Student: How does a binder cover a site where leucine, isoleucine, proline and tyrosine sit among polar amides and charged side chains? It has to bury the greasy parts without stranding polar groups away from water. The target is a putative gamma-glutamylcyclotransferase from Bacteroidota, and the binder is an 89-residue minibinder.

Target sequence: MHYLFSYGTLQDPEIQEQLFGRKMKAEPDVLLGYELSSQKAYGQYPQITKSQNADAKIEGVALELSEEELERADNYEGPEYTRISVRLKSGKPAWAYVAK

Starting binder: MSFVEQLEFLLNKLENTEDKEKKREIVVEIRRLILKAMKESGRDEDAKEFREVFKKYFLKLQNDEGFDEDLKEYIKILREVKEEAEKAQ

In silico complex, binder last:
Amino acid sequence: MHYLFSYGTLQDPEIQEQLFGRKMKAEPDVLLGYELSSQKAYGQYPQITKSQNADAKIEGVALELSEEELERADNYEGPEYTRISVRLKSGKPAWAYVAK
Amino acid sequence: MSFVEQLEFLLNKLENTEDKEKKREIVVEIRRLILKAMKESGRDEDAKEFREVFKKYFLKLQNDEGFDEDLKEYIKILREVKEEAEKAQ
Repeated sequence: MHYLFSYGTLQDPEIQEQLFGRKMKAEPDVLLGYELSSQKAYGQYPQITKSQNADAKIEGVALELSEEELERADNYEGPEYTRISVRLKSGKPAWAYVAK
Repeated sequence: MSFVEQLEFLLNKLENTEDKEKKREIVVEIRRLILKAMKESGRDEDAKEFREVFKKYFLKLQNDEGFDEDLKEYIKILREVKEEAEKAQ
């Protein structure tokens, strides 16, 4: 099982049901030390980047995914994004998508 | 291989594949090819639009009900991308 931190469209329960076949038990959480970038990958999604501001944060949800569900999320987000390993404010180790 | 040749090959493969899971894999491969070509050509707004079209159809194609009809609609869009690229040569 994996945690995926979503700050984008994967927070939407309708998209979750379409992609994973179920609505997820989404747990509100926070990614500390990151901020939204003004630069956009392909003009479609805001990028996140590490911030030197200790108070920087991104609010989102933690989704608990199987390996298969994580692969579906990878295919949905596409090759424009890659997963990085992060630790959320809750202490959960998780994946987050960042623009390449 | 040129973009047009690669896209034609993948579209033919997609149309001649029966397994739905393999069709989904080919759809992802086609998305990668098209977005790469758009990025290399500096077509950022077109890439943004295409990514949204892909996401719409990829979600639809996770559902077995209506799969063939949804895929047929998406393939029509993909062939239009190929035809546009052919005219630009």

Tutor: Every structure and binding outcome here comes from a computational prediction, and none has been measured. Each step makes one edit to the parent, meaning the best binder so far.

Student: The first step is R32Y, in the binder's second helix. What happens?

Tutor: Predicted binding is reduced. Arg32 rests against the target's Pro79, whereas the tyrosine variant cannot be placed on the target with confidence. Aromatic rings often stack well on proline, but there is no reliable sign of that here.

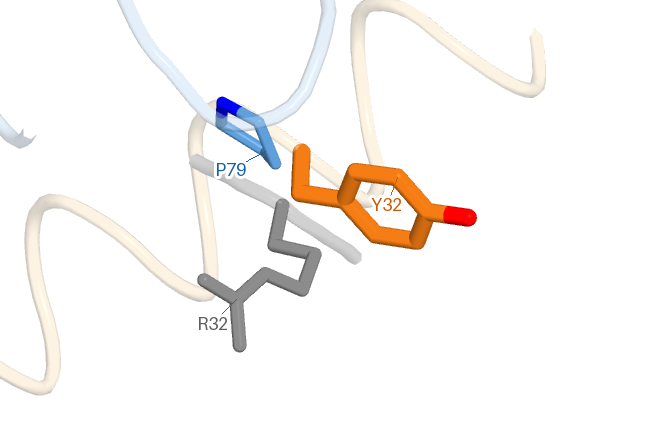
R32Y beside target Pro79, with the old side chain in gray, the new in orange and target residues in blue. These views use one predicted model apiece and draw its polar contacts as dashes; the text counts only contacts that most of the models share.

Student: What about R51Q, in the third helix?

Tutor: Predicted binding is essentially unchanged, so the parent stays. Arg51 forms salt bridges with target Glu77 and Glu80, hydrogen-bonds to Gln44 and the Glu77 backbone, and touches Tyr45 and Tyr81. Glutamine keeps only the backbone bond, and binder Lys48 loses its bond to the backbone of target Gly43. Those salt bridges apparently add little, perhaps because pairing charges costs them some hydration.

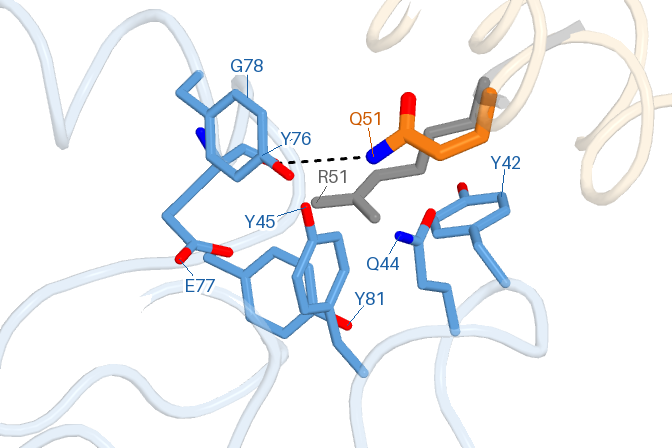
R51Q among target residues including Gln44, Tyr45, Glu77 and Tyr81.

Student: And A47W, one turn earlier?

Tutor: It gives a poorer predicted binder. Ala47 only grazes target Gln44, and with tryptophan the docking becomes uncertain. There may be too little room for a large indole in place of a methyl group.

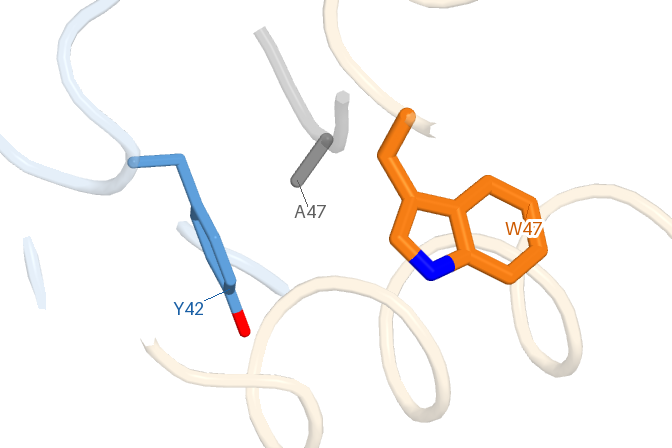
A47W near target Tyr42, with the variant laid onto the parent's pose.

Student: What does K39I do in the second helix?

Tutor: It reduces predicted binding. Lys39 has no consistent partner on the target in this parent, yet the isoleucine variant lacks a dependable pose. The contacts do not explain the loss.

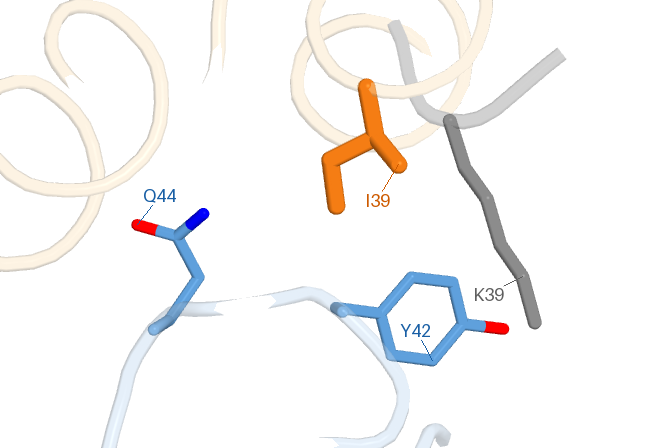
K39I with target Tyr42 and Gln44.

Student: Back at binder position 32, how does R32D fare?

Tutor: Predicted binding is improved, and this becomes the parent. Aspartate only brushes target Pro79, where arginine lay against it, and binder Leu35 now settles onto that proline. Binder Lys48 loses its hydrogen bond to the target's Gly43 backbone. Since tyrosine also removes the positive charge, that alone is an unlikely explanation. A short side chain may let leucine reach the nonpolar ring.

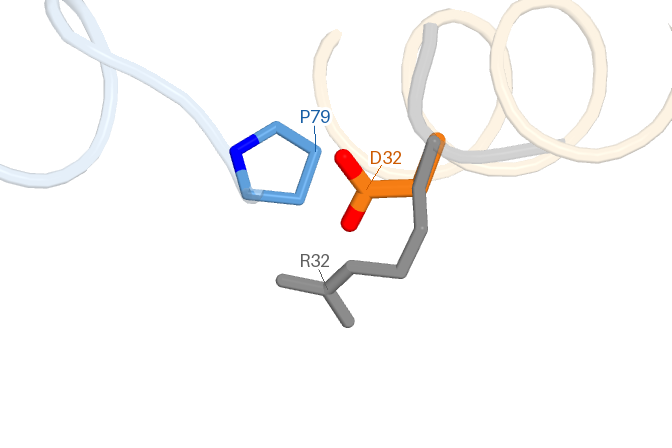
R32D beside target Pro79.

Student: What comes of Q62E, in the third helix?

Tutor: A much poorer predicted binder. Gln62 lies against target Leu19, and the glutamate variant has no trustworthy placement. The two side chains are nearly the same shape, which suggests that the cost lies in putting a charge against a hydrophobic surface.

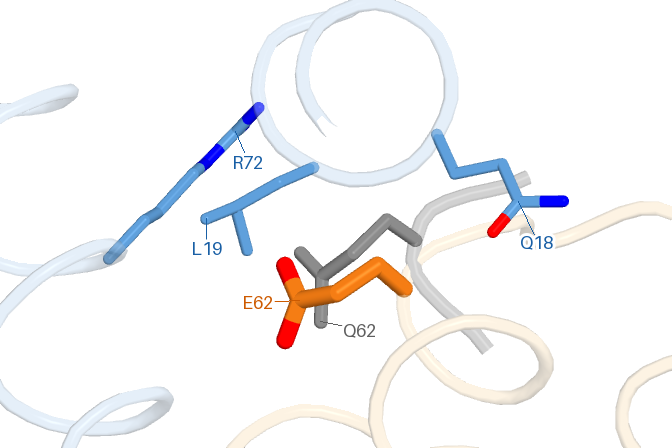
Q62E with target Gln18, Leu19 and Arg72.

Student: And V28T, in the second helix?

Tutor: Predicted binding is sharply reduced. Val28 sits against target Asn75, while with threonine the arrangement of the complex is uncertain. Threonine trades a methyl for a hydroxyl, which may be shielded from water here without finding a hydrogen-bond partner.

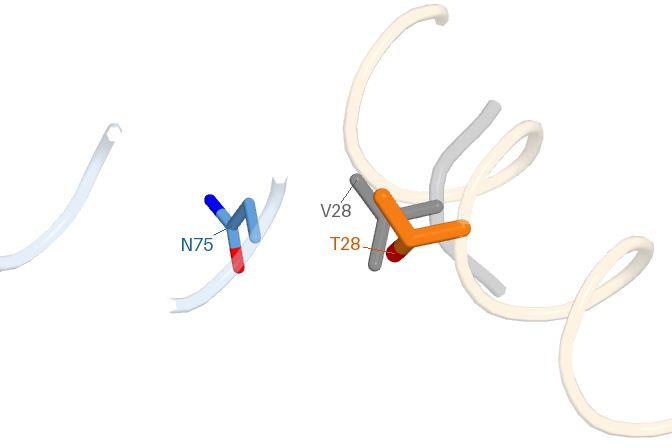
V28T beside target Asn75.

Student: One turn along that helix, what does R31W give?

Tutor: Reduced predicted binding. Arg31 hydrogen-bonds to the backbone of target Asn75 and leans on Pro79. Tryptophan instead lies against Asn75 and Tyr76, and the binder sits differently on the target. Arginine's long reach to the backbone probably helps set the binder's orientation.

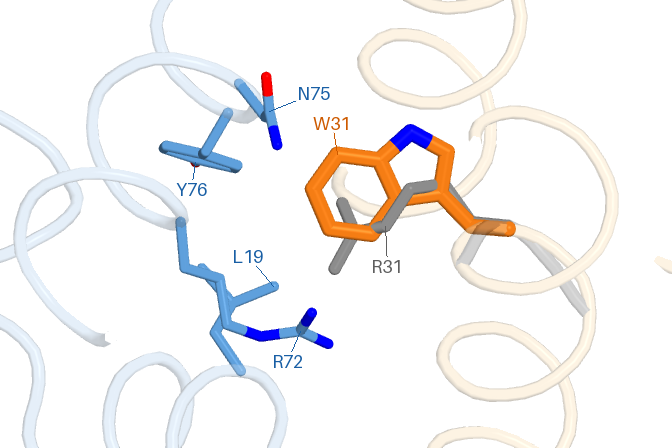
R31W with target Leu19, Arg72, Asn75 and Tyr76, the parent binder laid onto the new pose.

Student: How does R51H compare with the parent?

Tutor: It is a better predicted binder, and His51 is carried forward with Asp32. In this parent, Arg51 has only its hydrogen bond to the backbone of target Glu77. Histidine exchanges that for contact with target Tyr42. A compact ring may suit this tyrosine-rich loop better than a long, charged chain.

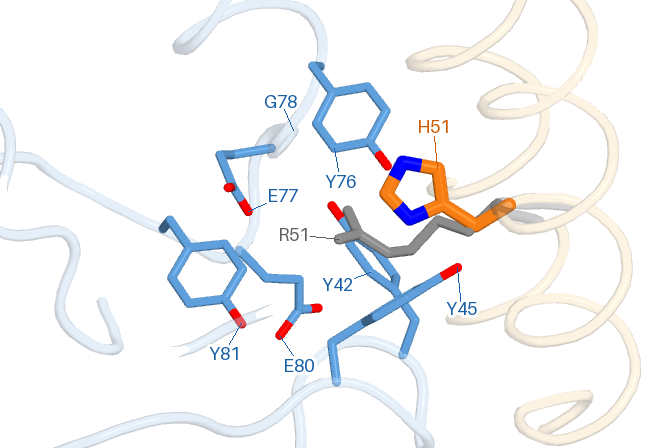
R51H among target residues including Tyr42, Tyr45 and Glu77.

Student: What about D44E, early in the third helix?

Tutor: Predicted binding stays about level, and Asp44 is kept. Either acid merely skims target Tyr42, so the extra methylene finds nothing new to hold. Binder Lys48 slips off target Gly43 at no evident cost.

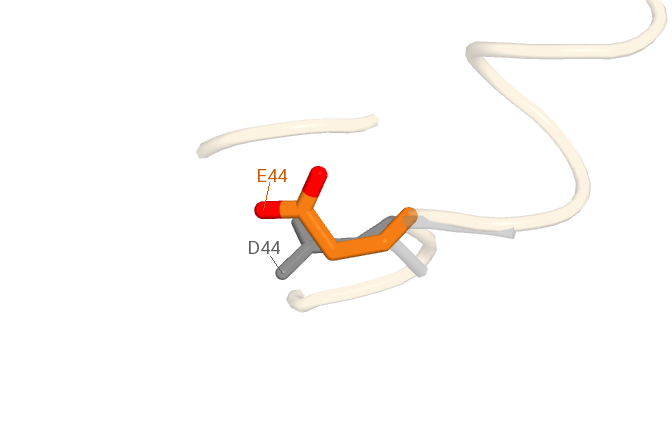
D44E, with no target residue close enough to be drawn.

Student: Farther down that helix, what is the effect of L59M?

Tutor: Predicted binding is greatly reduced. Leu59 nestles among target Ile15, Gln18, Leu19 and Tyr76. Methionine keeps the others but loses Leu19. Both side chains are hydrophobic, so shape seems to matter, with branched leucine filling a space that the more flexible, unbranched chain does not.

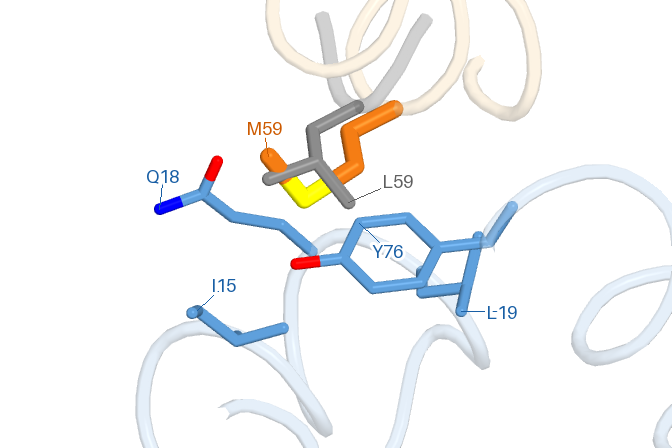
L59M with target Ile15, Gln18, Leu19 and Tyr76.

Student: And E52A, in the same helix?

Tutor: It leaves predicted binding about the same, and the parent keeps Glu52. Glutamate touches and hydrogen-bonds to target Gln44 and Tyr45, while alanine makes no lasting contact. Water may satisfy those polar groups about as well as glutamate does.

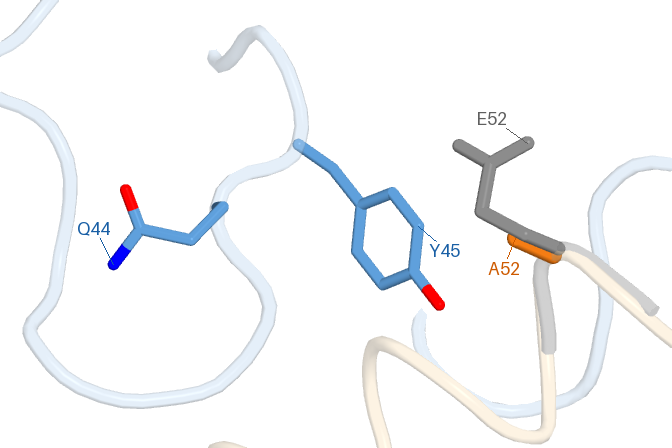
E52A beside target Gln44 and Tyr45.

Student: What happens with K55A, a turn farther on?

Tutor: That variant is a poorer predicted binder. Lys55 lies along target Tyr45 and Tyr76, but alanine scarcely reaches Tyr76. Binder Lys48 also loses touch with target Tyr42 and Gly43, and binder Glu52 loses its hydrogen bond to Tyr45. Lysine's methylene chain probably serves as a packing surface for the rings.

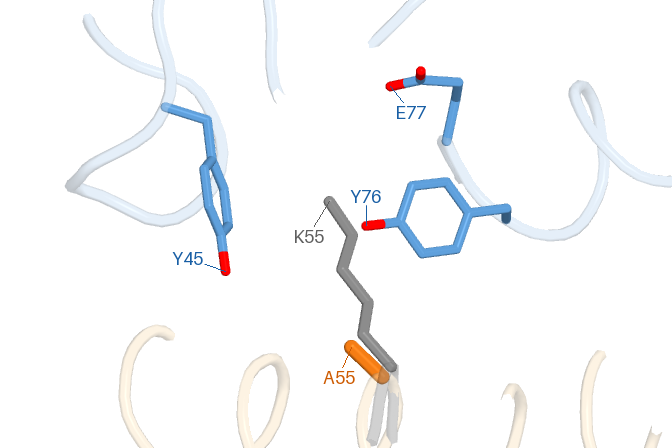
K55A with target Tyr45, Tyr76 and Glu77.

Student: How does K48Y turn out, also in the third helix?

Tutor: Predicted binding is greatly improved, making this the new parent. Lys48 touches target Tyr42, Gly43 and Gln44, whereas tyrosine lies against Gln44 and Tyr45. Its neighbours rearrange too. Binder Asp44 and Ala47 now meet target Tyr42, His51 moves from that ring to target Tyr45, and binder Lys55 gives up Tyr45. The broad aromatic face may seat this whole stretch of helix better against the loop.

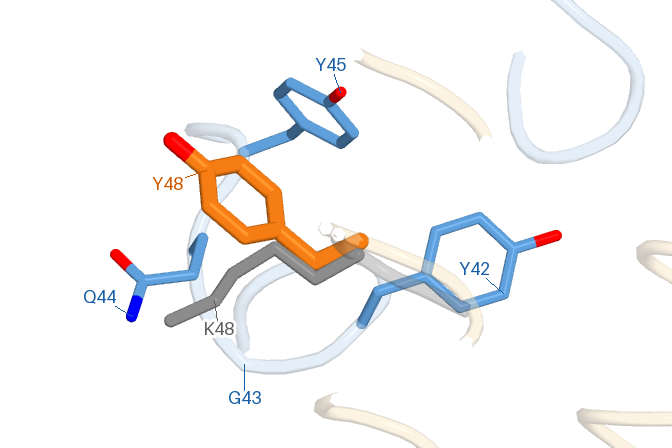
K48Y with target Tyr42, Gly43, Gln44 and Tyr45.

Student: With that parent, what does K55V do?

Tutor: It reduces predicted binding substantially. Valine touches target Tyr76, as lysine does, but contacts elsewhere disappear: binder Asp44, Glu52 and Phe58 lose their packing against target Tyr42, Tyr45 and Tyr76, respectively. Valine branches close to the backbone and is less suited to helices, so it may disturb how this helix sits.

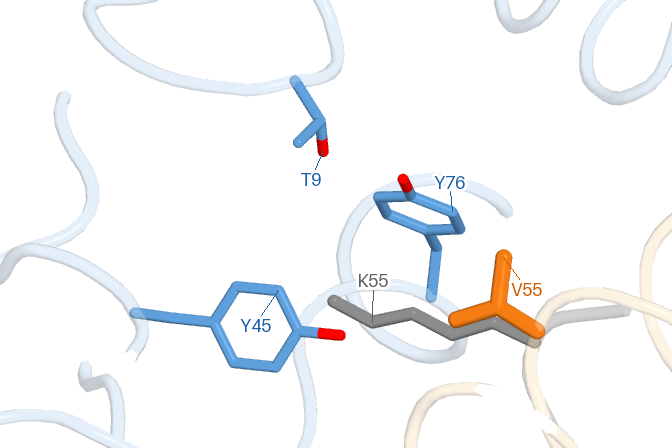
K55V with target Thr9, Tyr45 and Tyr76.

Student: And Y48V?

Tutor: Predicted binding is reduced. Valine keeps tyrosine's contact with target Gln44 but touches Tyr42 in place of Tyr45. Binder Asp44 leaves target Tyr42, and binder His51 leaves Tyr45. This supports the idea that the ring at position 48 organizes its neighbours in a way a small hydrophobic group cannot.

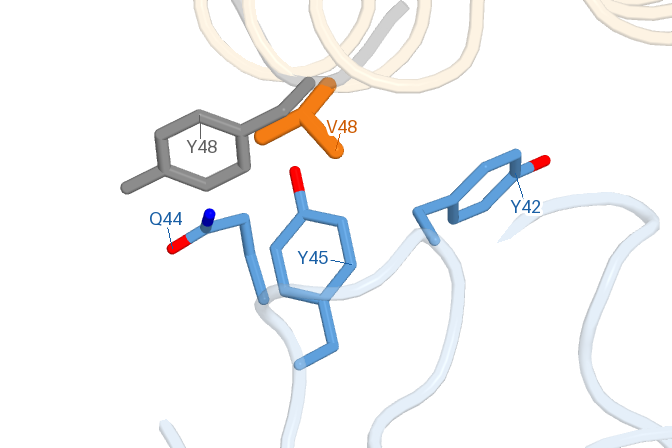
Y48V with target Tyr42, Gln44 and Tyr45.

Student: What is the outcome of K55W?

Tutor: A far poorer predicted binder. Tryptophan retains the contact with target Tyr76, adds a hydrogen bond to its backbone and reaches Tyr45. However, binder Glu52, Phe58 and Leu59 no longer rest against target Tyr45, Tyr76 and Ile15, respectively. The bulky ring seems to gain its contacts at its neighbours' expense. Together with alanine and valine, it suggests that position 55 needs a long, slender side chain.

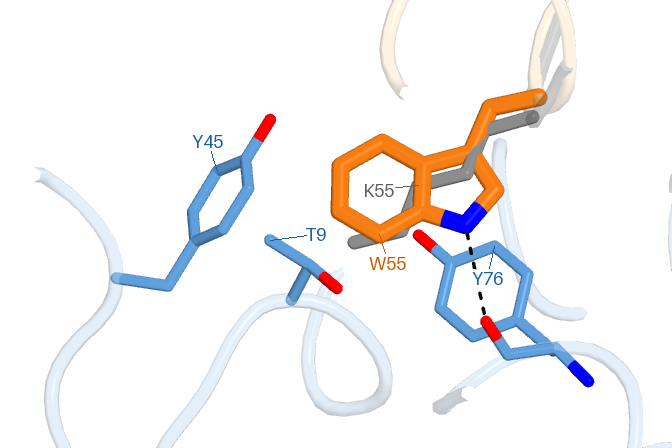
K55W with target Thr9, Tyr45 and Tyr76.

Student: How about F58Q, on the next turn of the helix?

Tutor: Predicted binding is strongly reduced. Phe58 spans target Leu19, Asn75 and Tyr76, and with glutamine no convincing complex emerges. A polar amide probably cannot replace the wide hydrophobic face that covers this patch.

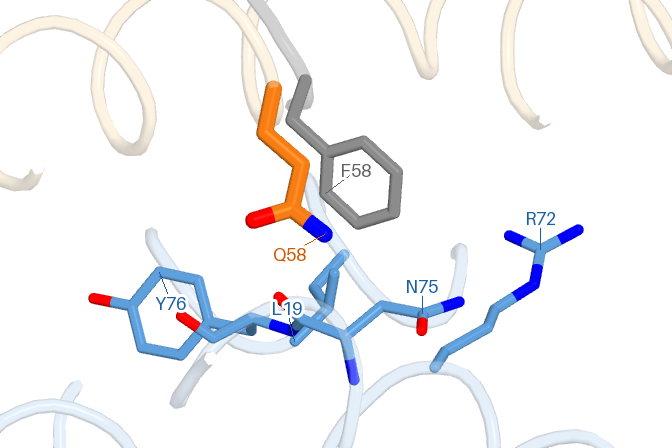
F58Q with target Leu19, Arg72, Asn75 and Tyr76.

Student: Which design is best overall?

Tutor: The one carrying R32D, K48Y and R51H. It is a far better predicted binder than the starting design, and its interface is modelled with confidence.

Its sequence is: MSFVEQLEFLLNKLENTEDKEKKREIVVEIRDLILKAMKESGRDEDAYEFHEVFKKYFLKLQNDEGFDEDLKEYIKILREVKEEAEKAQ

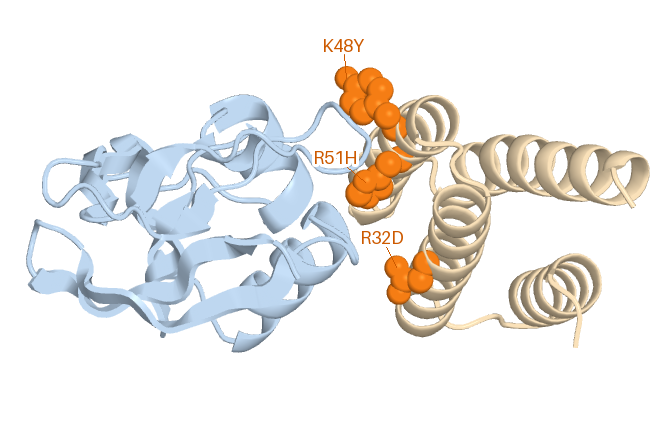
The whole final complex, with the target pale blue, the binder pale orange and side chains that differ from the start as orange spheres.

Student: So what does this target want from a binder?

Tutor: The predictions favor closely fitted nonpolar packing around target Ile15, Leu19 and Tyr76, supplied by binder Phe58 and Leu59 and flanked by neutral Gln62 and slender Lys55. Against the target loop from Tyr42 to Tyr45, they favor rings, with tyrosine at binder position 48 and histidine at 51. Near target Asn75 and Pro79, they prefer a binder with nonpolar Val28, Arg31 bonding to the target backbone, and a short Asp32 beside Leu35. Binder Lys39 is also worth keeping, and in the final model it forms a salt bridge with target Glu80.

On the binder, the predictions argue against a negative charge at 62, polar replacements at 28 or 58, methionine at 59, and large aromatics at 31, 32, 47 or 55. Shortening the side chain at 48 or 55 is costly too, while the acids at 44 and 52 tolerate the edits tried. Above all, they favor side chains that fit their own spot and let their neighbours stay seated on the target.